# Side-chain edits in a minibinder against an Ecp2 effector-like protein

The starting design is a 76-residue minibinder that rests three strands and their neighbouring loops against a mostly helical face of the target, an Ecp2 effector protein-like domain-containing protein.

Target sequence, possibly one domain of the protein: MANSTGISWHPADHTQSTCDPSTFSESTNTDPANWRKCASLYSSWTSENGTFRLGDLNATGFTPILQTTDCTLGVKPADPCLGPFTIGDRDIKTLLETSLKEFSKGTDLGVTGNVKCATEVGSKGDVNWQISKS

Starting design: GMEIFEARDKETGEIYNAFAMVNEEGYVEILLVPKGNYDENALIYVKNIYEDVSELLKNFPEVLKVVKKLVKEALQ

At one end of the interface, binder M2, M21, E29 and L31 gather around target W35, with E29 also forming a salt bridge to target R36. Binder M2 and I4 lie against target L100 and K101. In the middle, binder F19 covers target A39 and Y42. At the other end, binder N17, V33, Y38 and D39 meet a patch of target serines: S40, S43 and S44.

However plausible, all structures and binding effects here are computed, not measured. Each variant is built on and compared with the current lead, the best design so far, which at first is the starting design.

## M2D/M21V

M2D/M21V scores far below the starting design. Both methionines normally touch target W35, and M2 also reaches target L100 and K101. The variant cannot be placed reliably, so its contacts are unknown. A charge at position 2 and a shorter side chain at 21 could each spoil this nonpolar cluster.

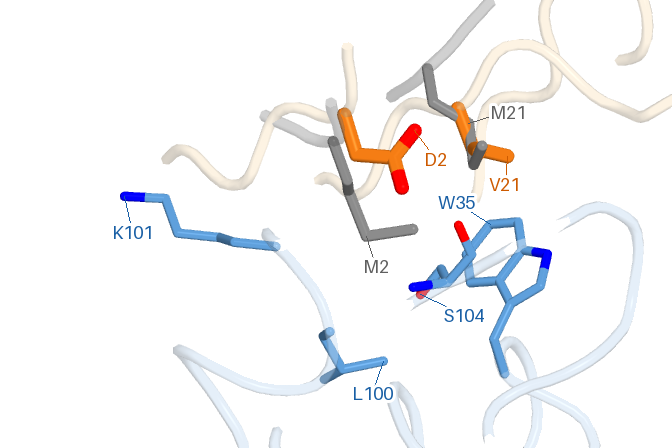
M2D/M21V, with old side chains in gray, new ones in orange, and target W35, L100, K101 and S104 in blue. The close-ups each come from a single predicted structure, whose polar contacts are dashed; the text goes by what most predictions agree on, which may be fewer bonds.

## M21L

With M21L, the design scores about level with the current lead. Leucine sits against target W35 from the second strand, as methionine does, suggesting that another nonpolar side chain of similar size can serve here. The lead keeps M21.

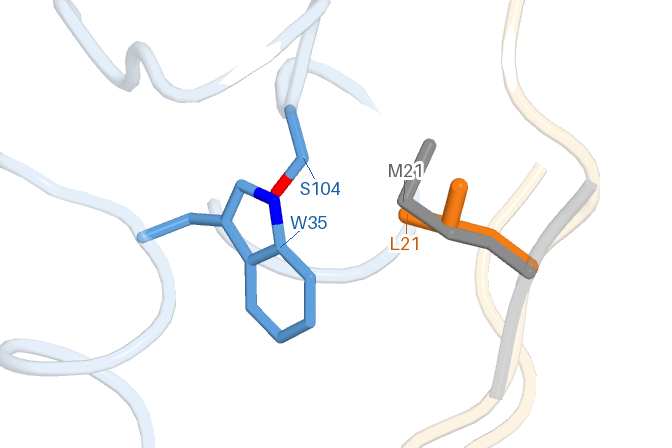
M21L beside target W35 and S104.

## V33I/Y38G

V33I/Y38G scores above the current lead, and both edits are carried forward. On the third strand, valine touches only target S43, whereas isoleucine extends to target A39 and S40 as well. In the following loop, glycine gives up the tyrosine's contact with target S44. Fuller packing or a more flexible loop could be responsible; this variant does not separate them.

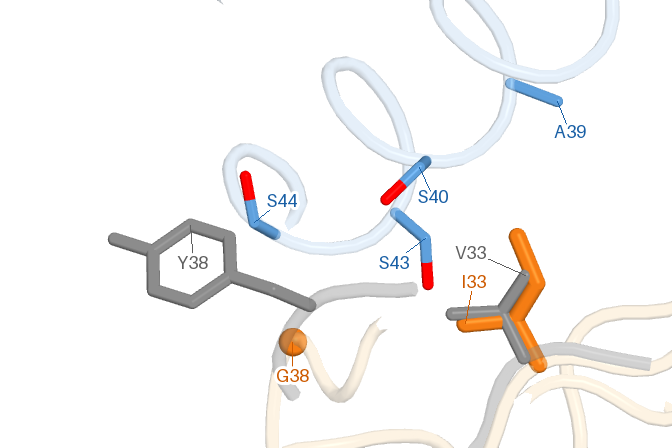
V33I/Y38G with target A39, S40, S43 and S44.

## M21L/E24H

The pair M21L/E24H scores below the current lead. L21 still meets target W35. Loop residue E24 grazes target K105 and G106, and histidine grazes only G106. Binder D39 gains a salt bridge to target K37 and a backbone hydrogen bond to target S40. Since M21L alone is neutral in the starting design, suspicion falls on E24H, perhaps through the loss of a negative charge near target K105.

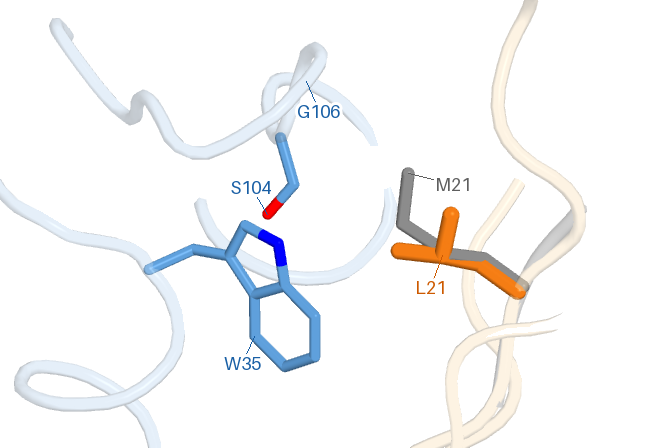
The M21L edit of this pair, with target W35, S104 and G106.

## N17S

N17S scores much the same as the current lead and is not kept. Asparagine on the second strand hydrogen-bonds to target S43, while the shorter serine hardly reaches it. That bond seems to add little, as is common when water can satisfy the same groups.

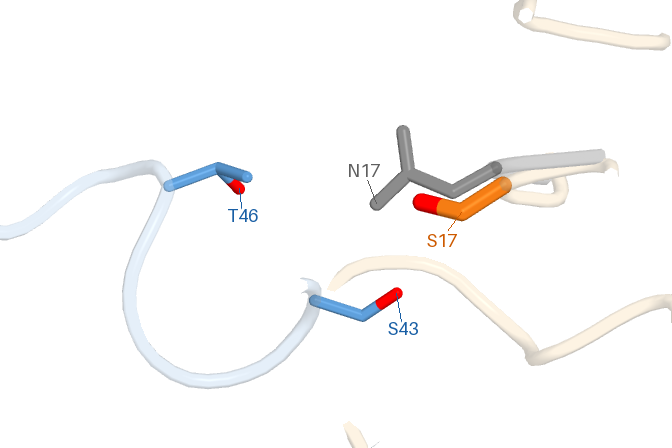
N17S near target S43 and T46.

## N37E

N37E scores above the current lead and takes its place. The loop asparagine has no lasting contact with the target, but E37 makes backbone hydrogen bonds with target S43 and S44. Nearby, binder D39 gains a salt bridge to target K37 and a backbone hydrogen bond to target S40. The benefit may come from how the whole loop settles, more than from any pairing of the new carboxylate.

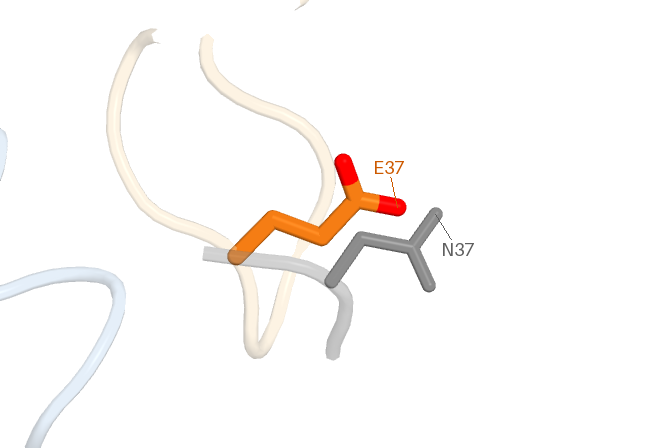
N37E, with no target residue close enough to be drawn.

## G36R

G36R scores roughly even with the current lead, which keeps its glycine. G36 brushes target S43, S44 and T46 from the loop, and arginine finds no regular partner. Binder E37 loses its backbone hydrogen bonds, while D39 trades its salt bridge for a hydrogen bond to target S40. These losses leave the even result unexplained, and caution against crediting any single loop contact.

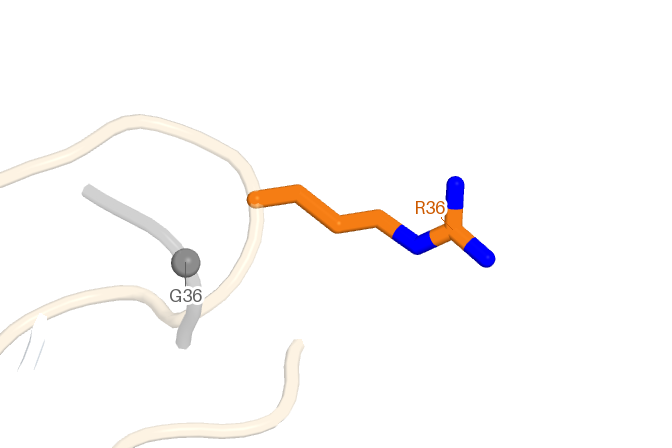
G36R, with the old binder laid onto the new pose and no target residue near enough to show.

## I4E

With I4E, the design scores far below the current lead. Isoleucine on the first strand lies against target E97, L100 and K101; with glutamate, no dependable binding arrangement emerges. The edit probably removes nonpolar cover from target L100 while bringing a negative charge close to target E97.

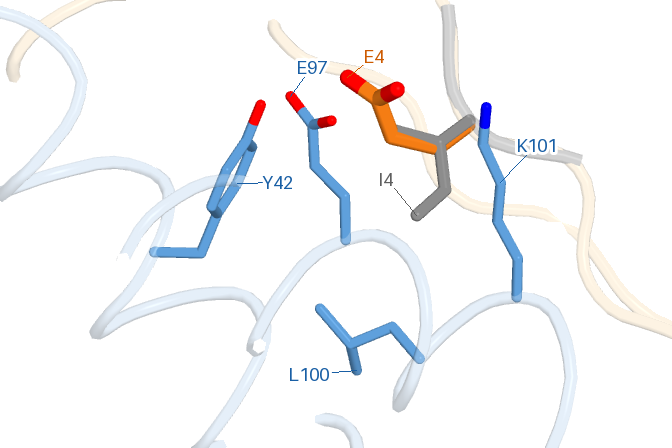
I4E among target Y42, E97, L100 and K101.

## N17I

N17I scores above the current lead and is carried forward. The hydrogen bond to target S43 gives way to packing against target Y42, S43 and T46. Read alongside the neutral N17S, this suggests that position 17 gains more from nonpolar contact with the tyrosine and threonine than from a polar link to the serine.

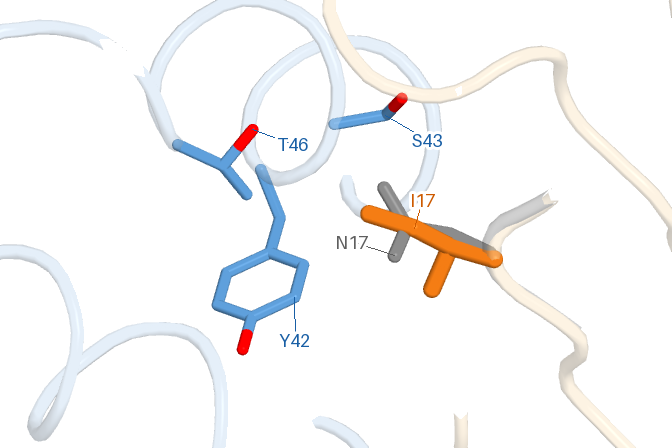
N17I against target Y42, S43 and T46.

## F19I

F19I scores far below the current lead. Phenylalanine on the second strand spans target A39 and Y42, whereas isoleucine meets target W35 and A39 and misses Y42. Binder E29 and L31 also stop packing against target W35, and M2 loses its backbone hydrogen bond with target K101. The flat ring appears to help seat the surrounding interface in a way that a branched side chain does not.

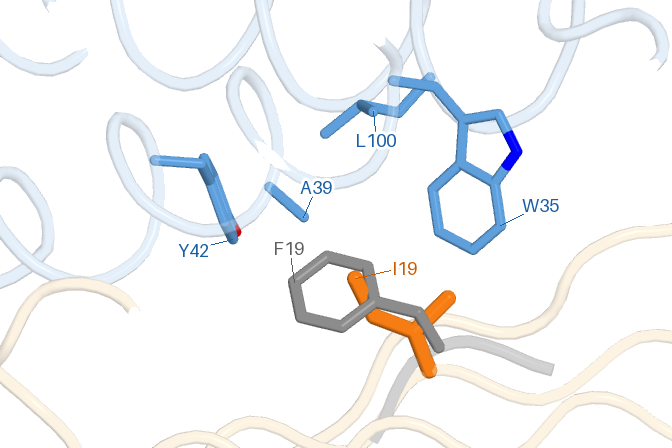
F19I with target W35, A39, Y42 and L100.

## F19R/E29I

Together, F19R/E29I score far below the current lead, and the binder's placement becomes uncertain. The first edit puts a charge where the ring covers target A39 and Y42. The second removes the third-strand glutamate that leans on target W35 and pairs with target R36. Either could account for the drop.

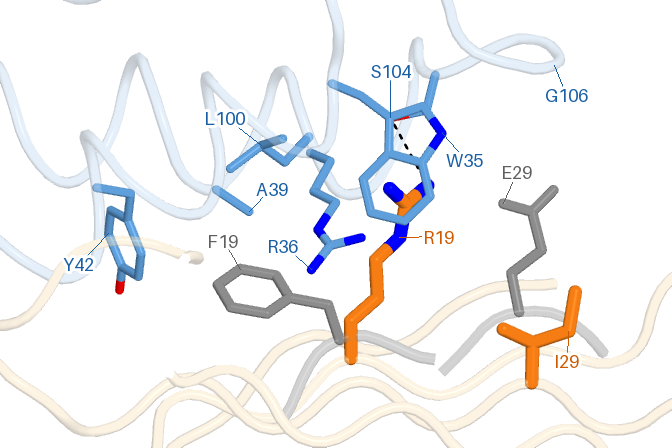
F19R/E29I with nearby target residues, including W35, R36, A39 and Y42.

## F19W/G36Y

The F19W/G36Y variant scores far below the current lead and yields no trustworthy model of the complex. Tryptophan is aromatic but may be too large for the space over target A39 and Y42. Tyrosine replaces a glycine whose backbone, in this lead, hydrogen-bonds to that of target S43. The earlier tolerance of G36R points tentatively to position 19, though neither edit is tested alone.

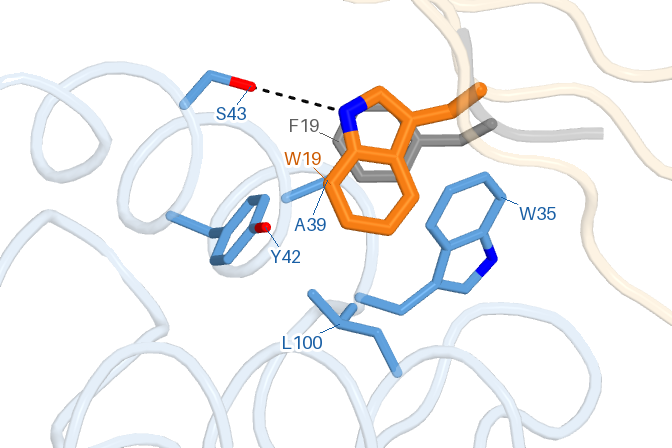
The F19W edit of this pair, with target W35, A39, Y42, S43 and L100.

## I17V/D39A

I17V/D39A scores far below the current lead. Valine only skims target Y42 and S43 and no longer reaches T46. Alanine retains the loop's backbone hydrogen bond to target S40 but loses the aspartate's packing there and its salt bridge to target K37. Binder I33 picks up contact with target S40. Both shortened side chains give up contacts, so both may contribute.

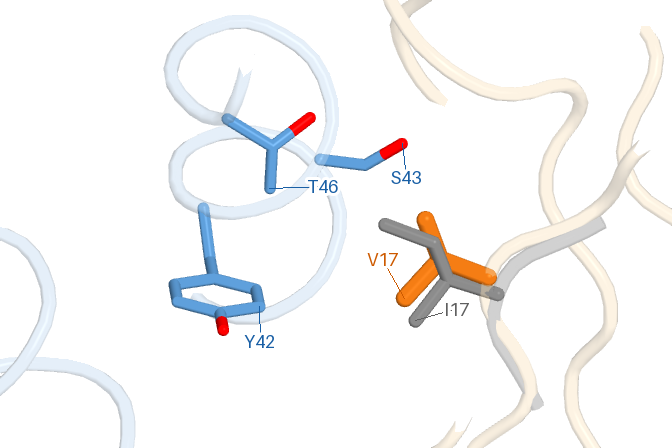
The I17V edit of this pair, facing target Y42, S43 and T46.

## L31P/G36S

L31P/G36S scores far below the current lead, with no reliable position on the target. L31 normally rests on target W35 and R36 from the third strand. Proline lacks a backbone NH and fits poorly in strands, so it may disturb the fold as well as this contact. Serine could also alter the loop where G36 bonds to target S43, and the effects cannot be separated.

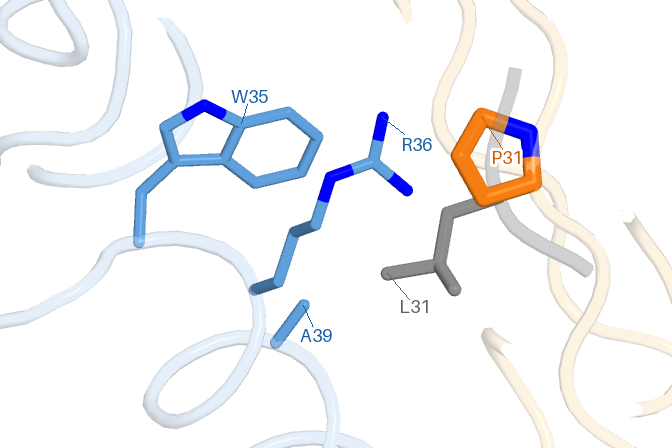
The L31P edit of this pair, near target W35, R36 and A39.

## F19V/D39S

Combining F19V/D39S gives a design that scores far below the current lead. Valine touches target W35 in place of A39 and Y42, and serine keeps only the backbone hydrogen bond to target S40. Binder M2, I4 and L31 also lose contacts, with target K101, E97 and W35 respectively. The pattern resembles F19I, although losing the aspartate may add to the cost.

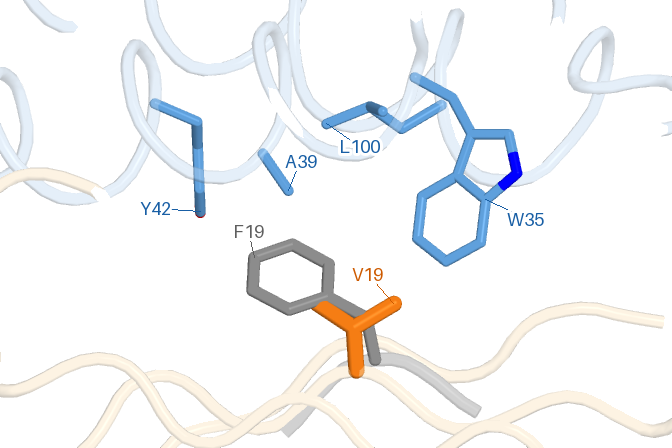
The F19V edit of this pair, with target W35, A39, Y42 and L100.

## D39G

On its own, D39G scores far below the current lead. The salt bridge to target K37 and the backbone hydrogen bond to target S40 disappear, leaving glycine in faint contact with S40. Binder I33 reaches that serine without making up the difference. This variant isolates position 39, where aspartate probably contributes both charge pairing and a steadier loop.

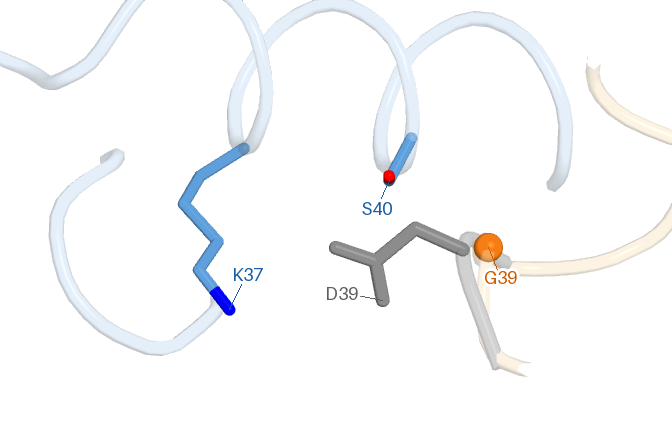
D39G beside target K37 and S40.

## Y16F/L64V

Y16F/L64V scores on a par with the current lead and is not carried forward. Position 16 is on the binder's second strand and position 64 on its helix. Neither holds a contact with the target before or after, which fits the lack of effect from these modest edits.

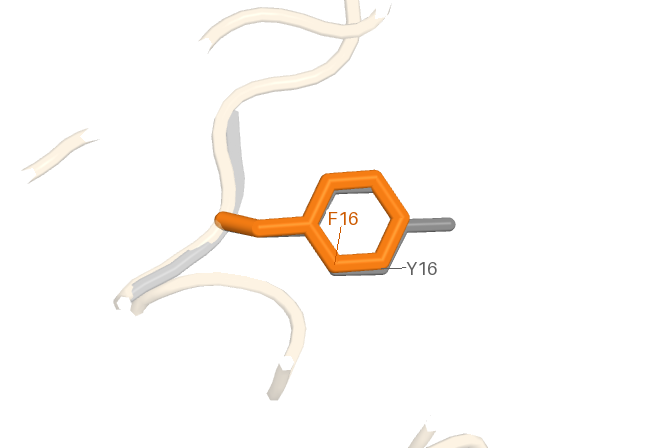
The Y16F edit of this pair, with no target residue within drawing range.

## D39W

D39W scores below the current lead. Tryptophan lies across target R36, K37 and S40 but makes neither the aspartate's salt bridge nor its backbone hydrogen bond. Binder I33 gains contact with target S40, and binder I44 with target R36. The added packing may partly offset the polar losses, which would explain a milder decline than with glycine.

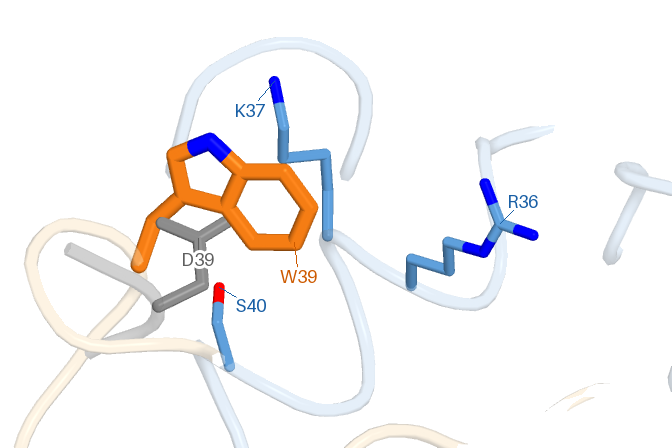
D39W with target R36, K37 and S40.

## I33A

I33A scores far below the current lead. Alanine makes a backbone hydrogen bond to target S43 but gives up the isoleucine's packing against target A39 and S43. Binder E37 and D39 lose their backbone hydrogen bonds, while binder I44 gains contact with target R36. Bulk at position 33 seems both to cover the target helix and to support the adjoining loop.

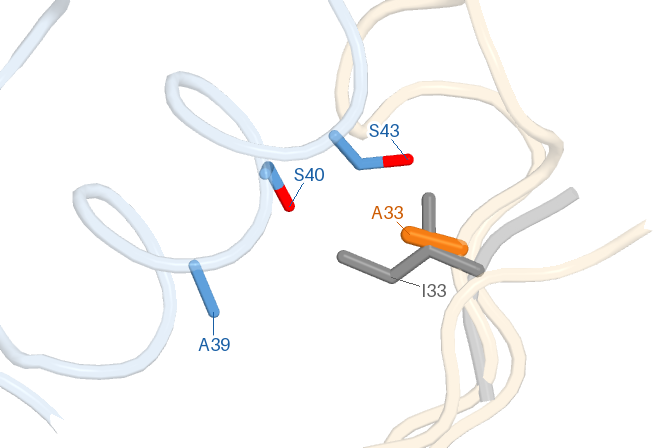
I33A near target A39, S40 and S43.

## The design with N17I/V33I/N37E/Y38G

The best design of the series carries N17I/V33I/N37E/Y38G. It scores far above the starting design, and its interface is predicted with confidence.

Final sequence: GMEIFEARDKETGEIYIAFAMVNEEGYVEILLIPKGEGDENALIYVKNIYEDVSELLKNFPEVLKVVKKLVKEALQ

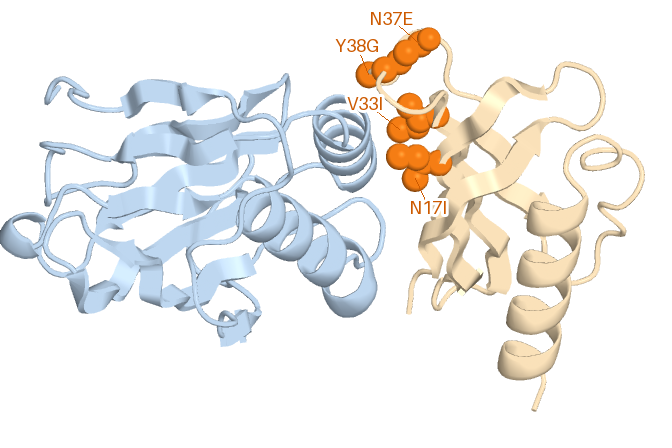
The whole final complex, with the target in pale blue, the binder in pale orange and side chains that differ from the start as orange spheres.

## What this target wants from a binder

The predictions favor closely fitted nonpolar side chains over target A39, Y42, S43 and T46: phenylalanine at binder position 19, with isoleucines at 17 and 33. Around target W35, L100 and K101, they favor keeping binder M2, I4 and L31, with methionine or leucine at 21. Single edits support the preferences at 4, 17, 19, 21 and 33, while those at 2 and 31 rest on paired edits.

Beside this nonpolar surface, the preferred model pairs binder D39 with target K37 and binder E29 with target R36, with firmer evidence for D39. It also lays a loop containing E37 and G38 along the target's serines, where binder P34, G36, E37 and D39 form backbone hydrogen bonds.

For predicted binding, the main things to avoid are a negative charge at position 4, replacing the phenylalanine at 19, trimming 33 to alanine and giving up the aspartate at 39. Proline at 31 is probably also a poor choice.